Editing a minibinder against the ribonuclease VapC

This site on the bacterial ribonuclease VapC posed a problem of mixed chemistry. Its helices placed aromatic and other nonpolar side chains among acidic ones, while a short strand near the C terminus offered backbone groups for hydrogen bonding. A binder had to cover the nonpolar surface and still accommodate the polar groups around it.

Target sequence: MRVLIDTNIWLDIVLGREEFYDPAFAVLCECIDGDEEMCVAATTLKDVFYIVERLQGAEAAYGAVERMLELARVVAVDDLVCRRALDLERPDYEDGIIAAAAEADAVDLIVTRDEDAFAEAAARRLTPVQLMVECGWEVAAI

Starting sequence of the 82-residue minibinder: VSAEERLEEFKEEFLRLFRSRDVTSIDLRVFKHRRKNLYMLIIRFTFSDGSSTFVDVHVGADEFDEVVEFYRMLREELERRQ

The two are predicted to dock like this:
């Protein structure tokens, strides 16, 4: 199963965003240990670099991109994908590129916190919590 | 790789991170599998520059308390430094 992790989920992990971090990181761990192939759009790498550089400096930004490339396969963003993104109903062009890239690579699942952002994508859309539940996990107390 | 080897690798990585950088906090999250004898334990390290990194381990019930106790020991050590 090919799973594309959208930009905000990567940022939840990299920046440690308190309210979103735990389920996002748990998805990462599930993909590493399971049969899922983790994917990232090429434009997501650029966006993560830009945001991390502004908040934590260039060394941190390069480190984040290096870690993402170790964990995920980059799905292409080429001329066909960029043109296809213009045809999609979307909240913005960035989401359109991600949806078009997922379509071109035959991605099965997009992991996102925004269920509506990828409504025209062929792939299923799940939140991190929804994916963890489908994989059989639940939060446990110590 | 055996369950014992995975646990040892986890402890080594945990200690490496704990000792080699300016850790300000560590936090544990636990997920339990509904059908398998399996726990996912995730530890978040937060550093003074605001960055984070993570170590995880998957264990059964037989190893679960050992991981939690290891975490608690190092959390107490961190609290003594502050």
């Amino acid at each position: 199963m090919r799973v594309l992790i959208d930009t905000n989920i990567w940022l939840d992990i990299v920046l440690g965003r308190e309210e979103f971090y735990d389920p996002a990181f748990a998805v990462l761990c599930e993909c590493i240990d399971g049969d899922e192939e983790m994917c990232v759009a090429a434009t997501t790498l650029k966006d993560v670099f830009y945001i991390v550089e502004r908040l934590q400096g260039a060394e941190a930004a390069y480190g984040a991109v290096e870690r993402m490339l170790e964990l995920a396969r980059v799905v292409a963003v080429d001329d066909l994908v960029c043109r296809r993104a213009l045809d999609l109903e979307r909240p913005d062009y960035e989401d359109g590129i991600i949806a078009a890239a997922a379509e071109a690579d035959a991605v099965d699942l997009i992991v996102t916190r925004d269920e509506d952002a990828f409504a025209e994508a062929a792939a299923r859309r799940l939140t991190p919590v929804q994916l963890m539940v489908e994989c059989g996990w639940e939060v446990a107390a110590i | 790789v055996s369950a014992e080897e995975r646990l040892e690798e986890f402890k080594e990585e945990f200690l490496r991170l704990f000792r080699s950088r300016d850790v300000t906090s560590i936090d544990l999250r636990v997920f339990k599998h509904r059908r398998k004898n399996l726990y996912m334990l995730i530890i978040r390290f937060t550093f003074s520059d605001g960055s984070s990194t993570f170590v995880d381990v998957h264990v059964g019930a037989d190893e679960f308390d050992e991981v939690v106790e290891f975490y608690r020991m190092l959390r107490e050590e961190l609290e003594r430094r502050q």

All structures and binding effects described here were inferred by computation, and none was observed in an experiment.

In the starting model, the binder's first strand paired with the target backbone at E138 and A140. Its second and third strands lay across the target helix bearing Y21, F25 and C29. Each mutant carried a single edit and was compared with the template, meaning the best design up to that point.

1. K36->F caused a large decrease in predicted affinity. The binder's K36 sat in the loop after the first strand and had no consistent contact with the target, yet the mutant could not be placed on the target with confidence. The contacts did not explain this, although an exposed loop may tolerate a charged side chain better than a nonpolar ring. The starting design remained the template.

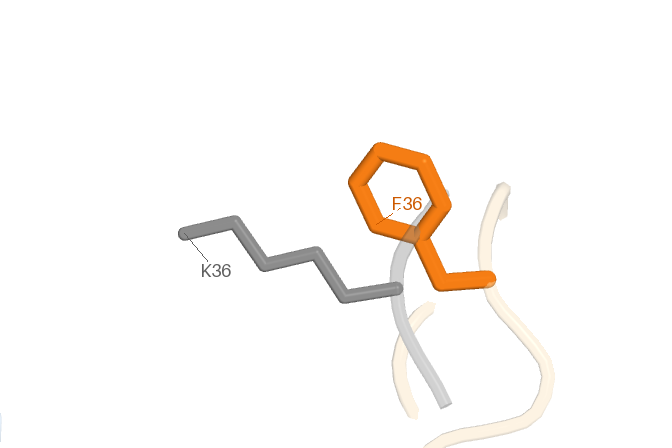
K36->F, with no target residue near enough to draw; close-ups show the old side chain in gray, the new one in orange and target residues in blue. Throughout, dashed lines are the polar contacts of just the one model drawn; the text goes by what most predictions agree on, which may be fewer bonds.

2. With R34->K, predicted affinity was essentially unchanged. In the same binder loop, arginine had hydrogen-bonded to the backbone of target V133. Lysine lost that bond but kept the backbone pairing with target G136 and the packing against G136 and E138. Another long, positive side chain apparently served about as well, and the template stayed as it was.

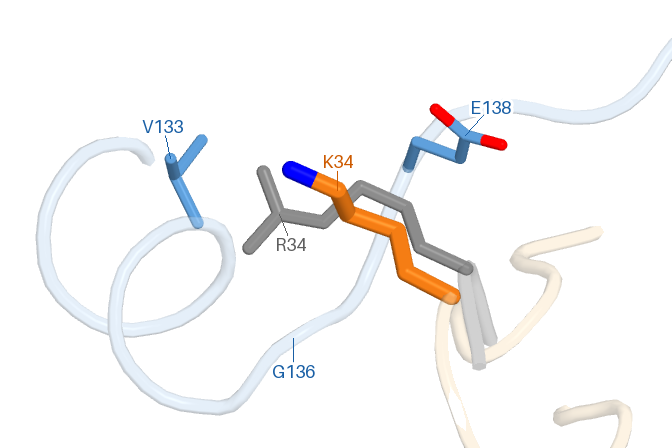
R34->K beside target V133, G136 and E138.

3. H33->Q increased predicted affinity. At the end of the binder's first strand, glutamine did what histidine had done, hydrogen-bonding to the backbone of target C135 and resting against G136 and W137. Elsewhere, binder R29 gained a salt bridge to target E18, while some packing was lost. The flexible amide may have let the strand settle better, though the local contacts did not show why. This mutant became the template.

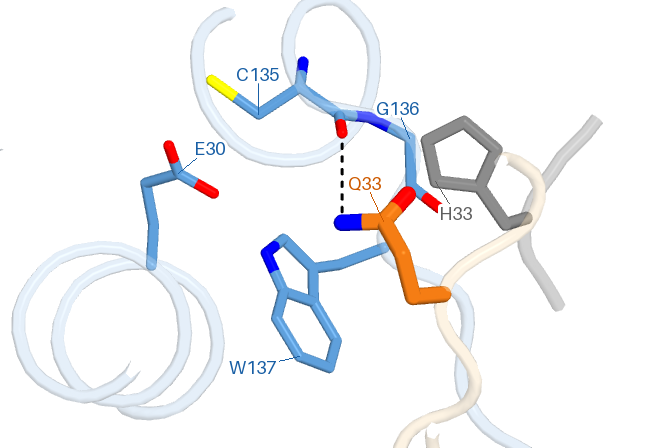
H33->Q with target E30, C135, G136 and W137.

4. Predicted affinity fell sharply with M40->T. From the binder's second strand, methionine had reached target C29, I32 and W137, spanning the helix and the terminal strand. The mutant had no reliable bound arrangement. Threonine is short, branched and partly polar, so it probably could not fill this nonpolar space. M40 was kept.

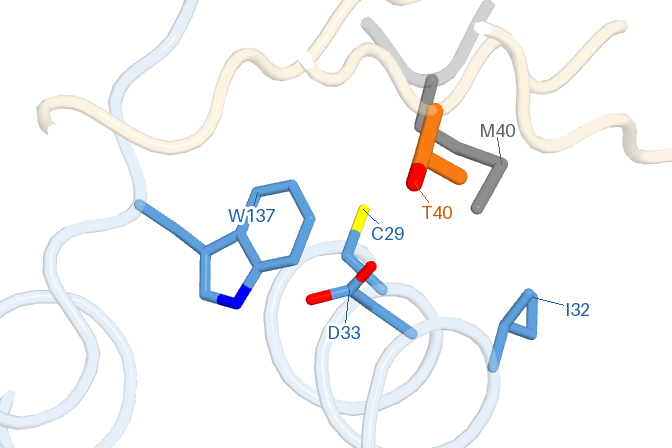
M40->T among target C29, I32, D33 and W137.

5. V30->E also brought a large decrease in predicted affinity. This first-strand position kept its backbone hydrogen bond to target A140 but no longer packed against A140 and I142, and binder R72 lost its bond to the I142 backbone. A longer, charged side chain seemed a poor fit beside the target's nonpolar tail. The edit was dropped.

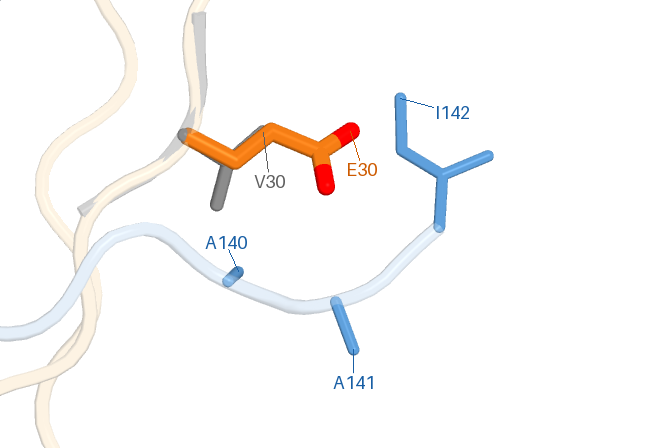
V30->E next to target A140, A141 and I142.

6. For Q33->A, the decrease in predicted affinity was steep. The binder's glutamine had bonded to the backbone of target C135 and touched G136 and W137, whereas the alanine mutant found no dependable placement. Histidine and glutamine can both donate a side-chain hydrogen bond and alanine cannot, which suggested that this position needed reach and a polar tip. Q33 stayed.

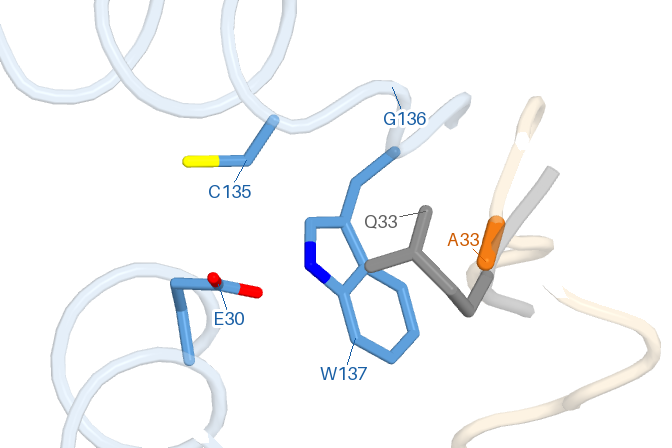
Q33->A with target E30, C135, G136 and W137.

7. D56->P produced an increase in predicted affinity. In the template, this aspartate on the binder's third strand formed a salt bridge with target R67. Proline gave that up and packed against target I32, while neighboring binder F54 gained contacts with target R67 and L71. Removing a charge near a largely nonpolar and acidic surface may have outweighed the lost ion pair. The edit joined Q33 in the new template.

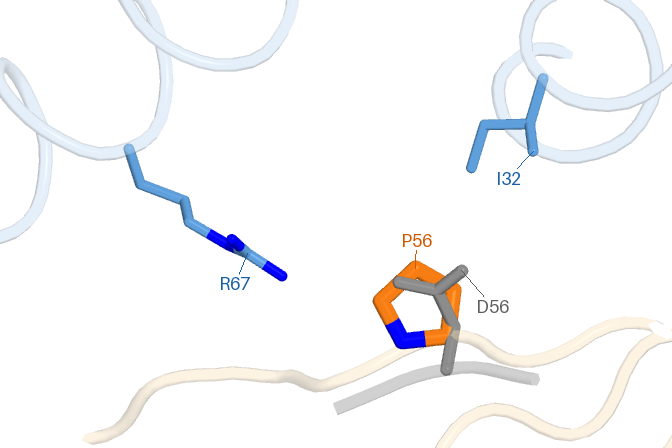
D56->P with target I32 and R67.

8. K36->F, tried on this newer template, decreased predicted affinity. Here the binder's loop lysine had a salt bridge with target D33. Phenylalanine made no lasting contact in its place, and binder L38 also lost touch with D33. A positive charge plausibly suited this acidic edge, but the lost bridge could not be the whole reason, since the edit had also been unfavorable when that bridge was absent. K36 was retained.

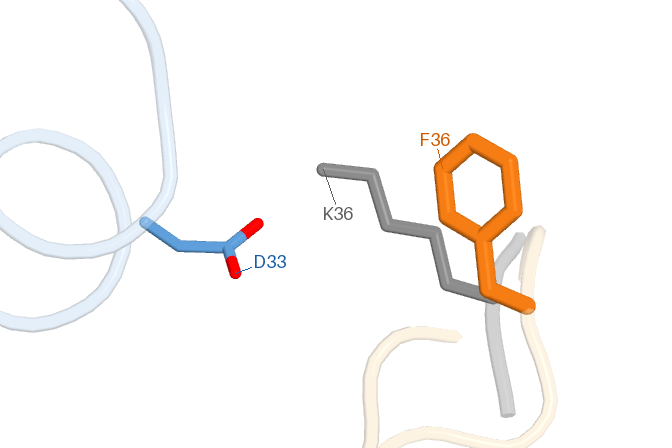
K36->F near target D33.

9. Predicted affinity decreased with R29->S. Arginine on the binder's first strand had formed salt bridges with target E18 and D22 and lain against Y21. Serine was left with a hydrogen bond and packing at D22, and the adjacent binder residues V30 and F31 lost some packing too. A short, neutral side chain was probably a weak substitute at this acidic patch, so the template kept R29.

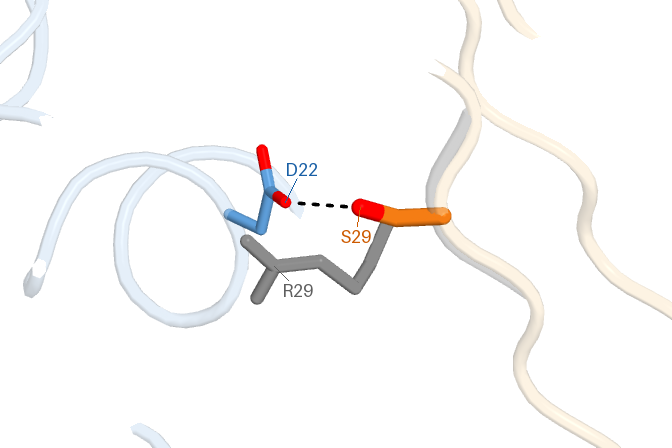
R29->S at target D22, with the old binder overlaid on the new pose.

10. H58->Y lowered predicted affinity. The histidine on the binder's third strand had only grazed target I32, whereas tyrosine hydrogen-bonded to target D33 and packed against D33 and W137. However, binder R35 lost its contacts with target E134 and C135, and binder L38 lost D33. The larger ring may have gained its contacts at the expense of nearby residues. The template was unchanged.

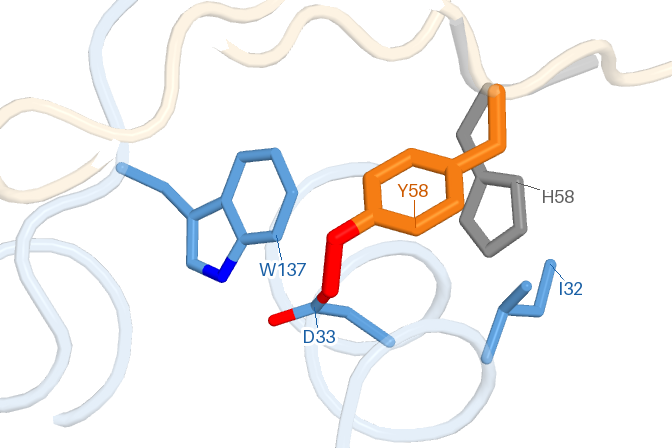
H58->Y with target I32, D33 and W137.

11. A large decrease in predicted affinity followed F54->V. On the binder's third strand, phenylalanine had packed against target I13, F25, L28, R67 and L71, with its backbone bonded to R67. With valine the binder shifted, leaving this position against target Y21 and F25 and breaking the salt bridge from binder R29 to target E18. Because the whole interface moved, the loss could not be assigned to side-chain size alone. F54 stayed in the template.

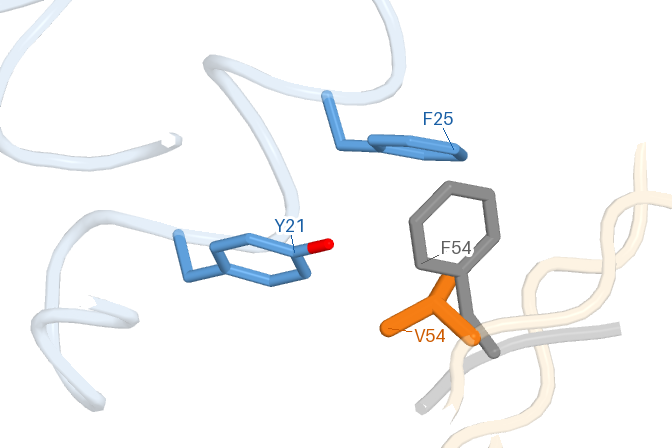
F54->V by target Y21 and F25, with the old binder overlaid on the new pose.

12. F54->H decreased predicted affinity as well, though less severely. The binder again moved, and histidine traded phenylalanine's contacts for a hydrogen bond to target Y21 and packing on Y21 and F25. Target E18 now paired with binder R44 instead of R29. The polar ring may have suited the shifted arrangement better than valine did, but the edit was not carried forward.

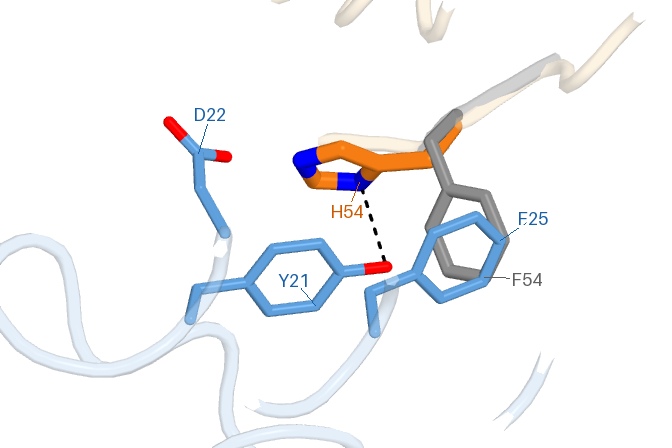
F54->H with target Y21, D22 and F25, with the old binder overlaid on the new pose.

13. R34->D led to a decrease in predicted affinity. This binder loop position kept its backbone bond to target G136, lost the bond to V133 and now placed a negative charge near target E138. Lysine had lost the same V133 bond with no clear penalty, so charge repulsion was the likelier cause. R34 was kept.

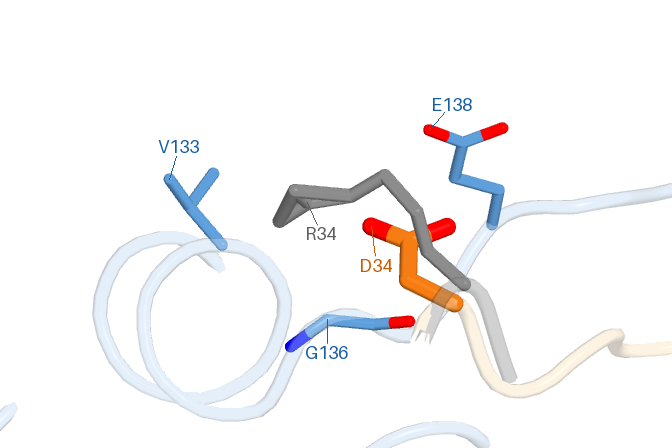
R34->D beside target V133, G136 and E138.

14. Predicted affinity dropped heavily with V30->F. The binder's valine had paired with the backbone of target A140 and packed against A140 and I142, but no trustworthy complex emerged with phenylalanine. Since a charged and a nonpolar replacement had both fared badly, and both were larger than valine, limited room beside the paired strands was a reasonable inference. The template did not change.

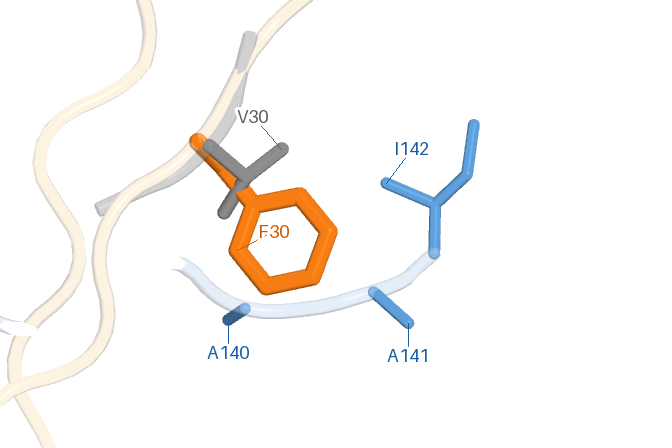
V30->F by target A140, A141 and I142, with the mutant overlaid on the earlier design's pose.

15. With F54->P, predicted affinity increased. The binder shifted once more, and proline rested against target G16 and Y21 in place of phenylalanine's broad set of contacts. Binder F31 gained packing on target M132 and E138, and binder Q33 gained a hydrogen bond to target E30, although binder R29 lost target E18 and Y21. The aromatic ring was evidently dispensable. Proline's constrained backbone may have favored a seating that valine and histidine did not reach, and this mutant became the template.

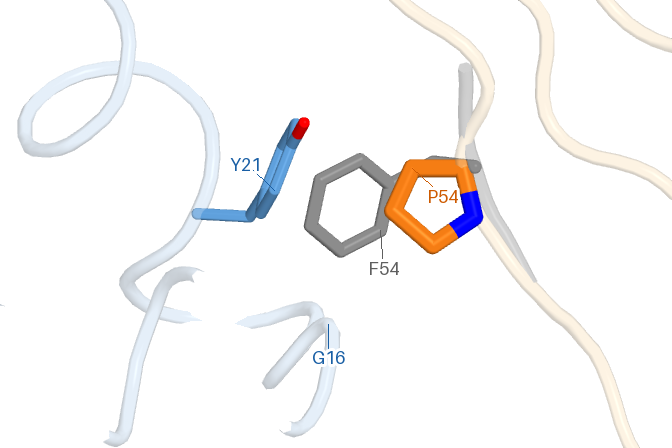
F54->P with target G16 and Y21, with the old binder overlaid on the new pose.

16. V30->A raised predicted affinity. Alanine kept the backbone bond to target A140 while giving up valine's packing on A140 and I142. Binder F64, on the second helix, now packed against A140, binder R72 bonded to the I142 backbone, and binder K36 gained a salt bridge with target D33. The small side chain may have let the target's tail approach the binder helix, consistent with the poor results for larger residues here. A30 entered the template.

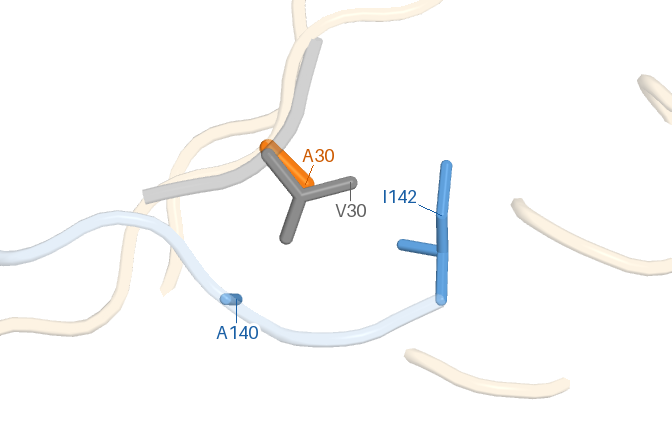
V30->A next to target A140 and I142.

17. I42->S decreased predicted affinity. Isoleucine on the binder's second strand had covered target Y21, D22 and F25, whereas serine offered only a hydrogen bond to D22. That polar contact probably could not repay the loss of nonpolar packing against the aromatic rings. I42 was retained.

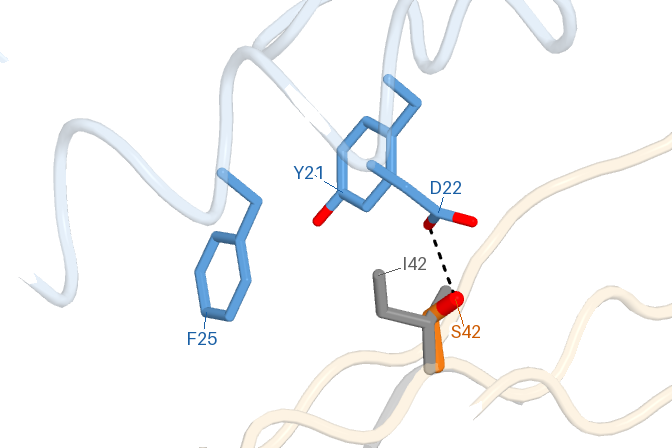
I42->S with target Y21, D22 and F25.

18. On this template, H58->Y gave a large decrease in predicted affinity. The binder's histidine now packed against target C29 and I32. Tyrosine exchanged these for a hydrogen bond to target D33 and packing on W137, while binder F31 lost target D22 and E138, and binder Q33 lost target E30. As before, the bulkier ring seemed to disturb other parts of the interface. H58 stayed.

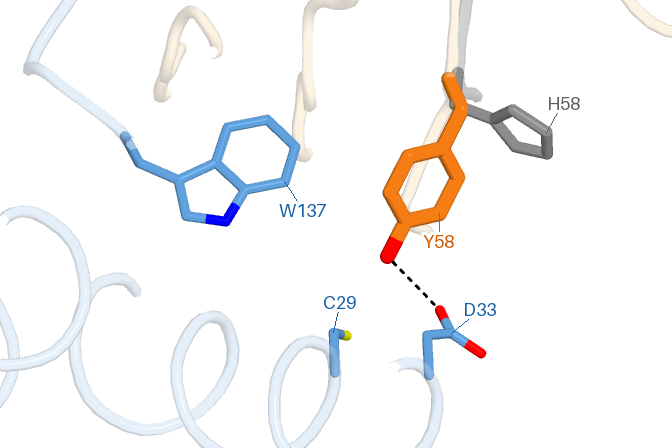
H58->Y with target C29, D33 and W137, with the old binder overlaid on the new pose.

The best design overall was mutant 16, which combined H33->Q, D56->P, F54->P and V30->A. Its predicted affinity was far higher than that of the starting design, and its interface was modelled with confidence.

Final sequence: VSAEERLEEFKEEFLRLFRSRDVTSIDLRAFKQRRKNLYMLIIRFTFSDGSSTPVPVHVGADEFDEVVEFYRMLREELERRQ

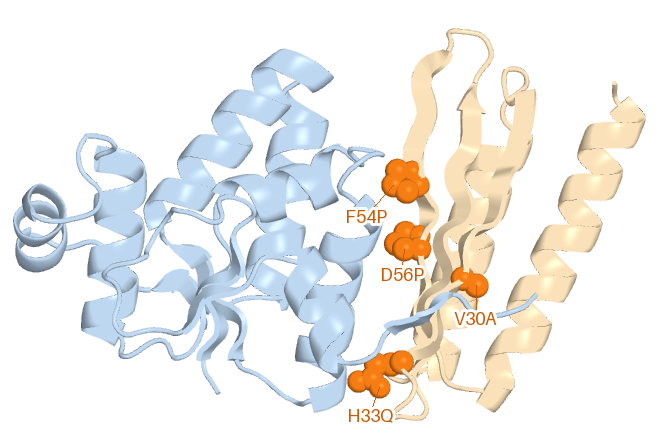
The final complex, with the target in pale blue, the binder in pale orange and the side chains that differ from the start as orange spheres.

Taken together, the predictions favored a binder that paired its backbone with the target's terminal segment, through positions 30, 32 and 34 to target A140, E138 and G136. They favored a small side chain at binder position 30, with F64, V68 and R72 meeting the target's tail, and a hydrogen-bond donor such as glutamine at 33 to reach the backbone of target C135.

At the center, the predictions favored substantial nonpolar side chains at binder positions 40 and 42, covering target Y21, F25, C29 and W137. Binder F31 also packed there, though it was never varied. On the third strand they preferred proline at 54 and 56 and histidine over tyrosine at 58. Around the acidic rim they favored positive residues at binder positions 29, 34 and 36, facing target D22, E138, and E30 and D33, respectively.

The predictions argued against bulk at binder position 30, short side chains at 29, 33, 40 and 42, a negative charge at 34, phenylalanine at 36, and valine or histidine at 54. They also gave no reliable reward for a new hydrogen bond when it came at the cost of packing or of neighboring contacts.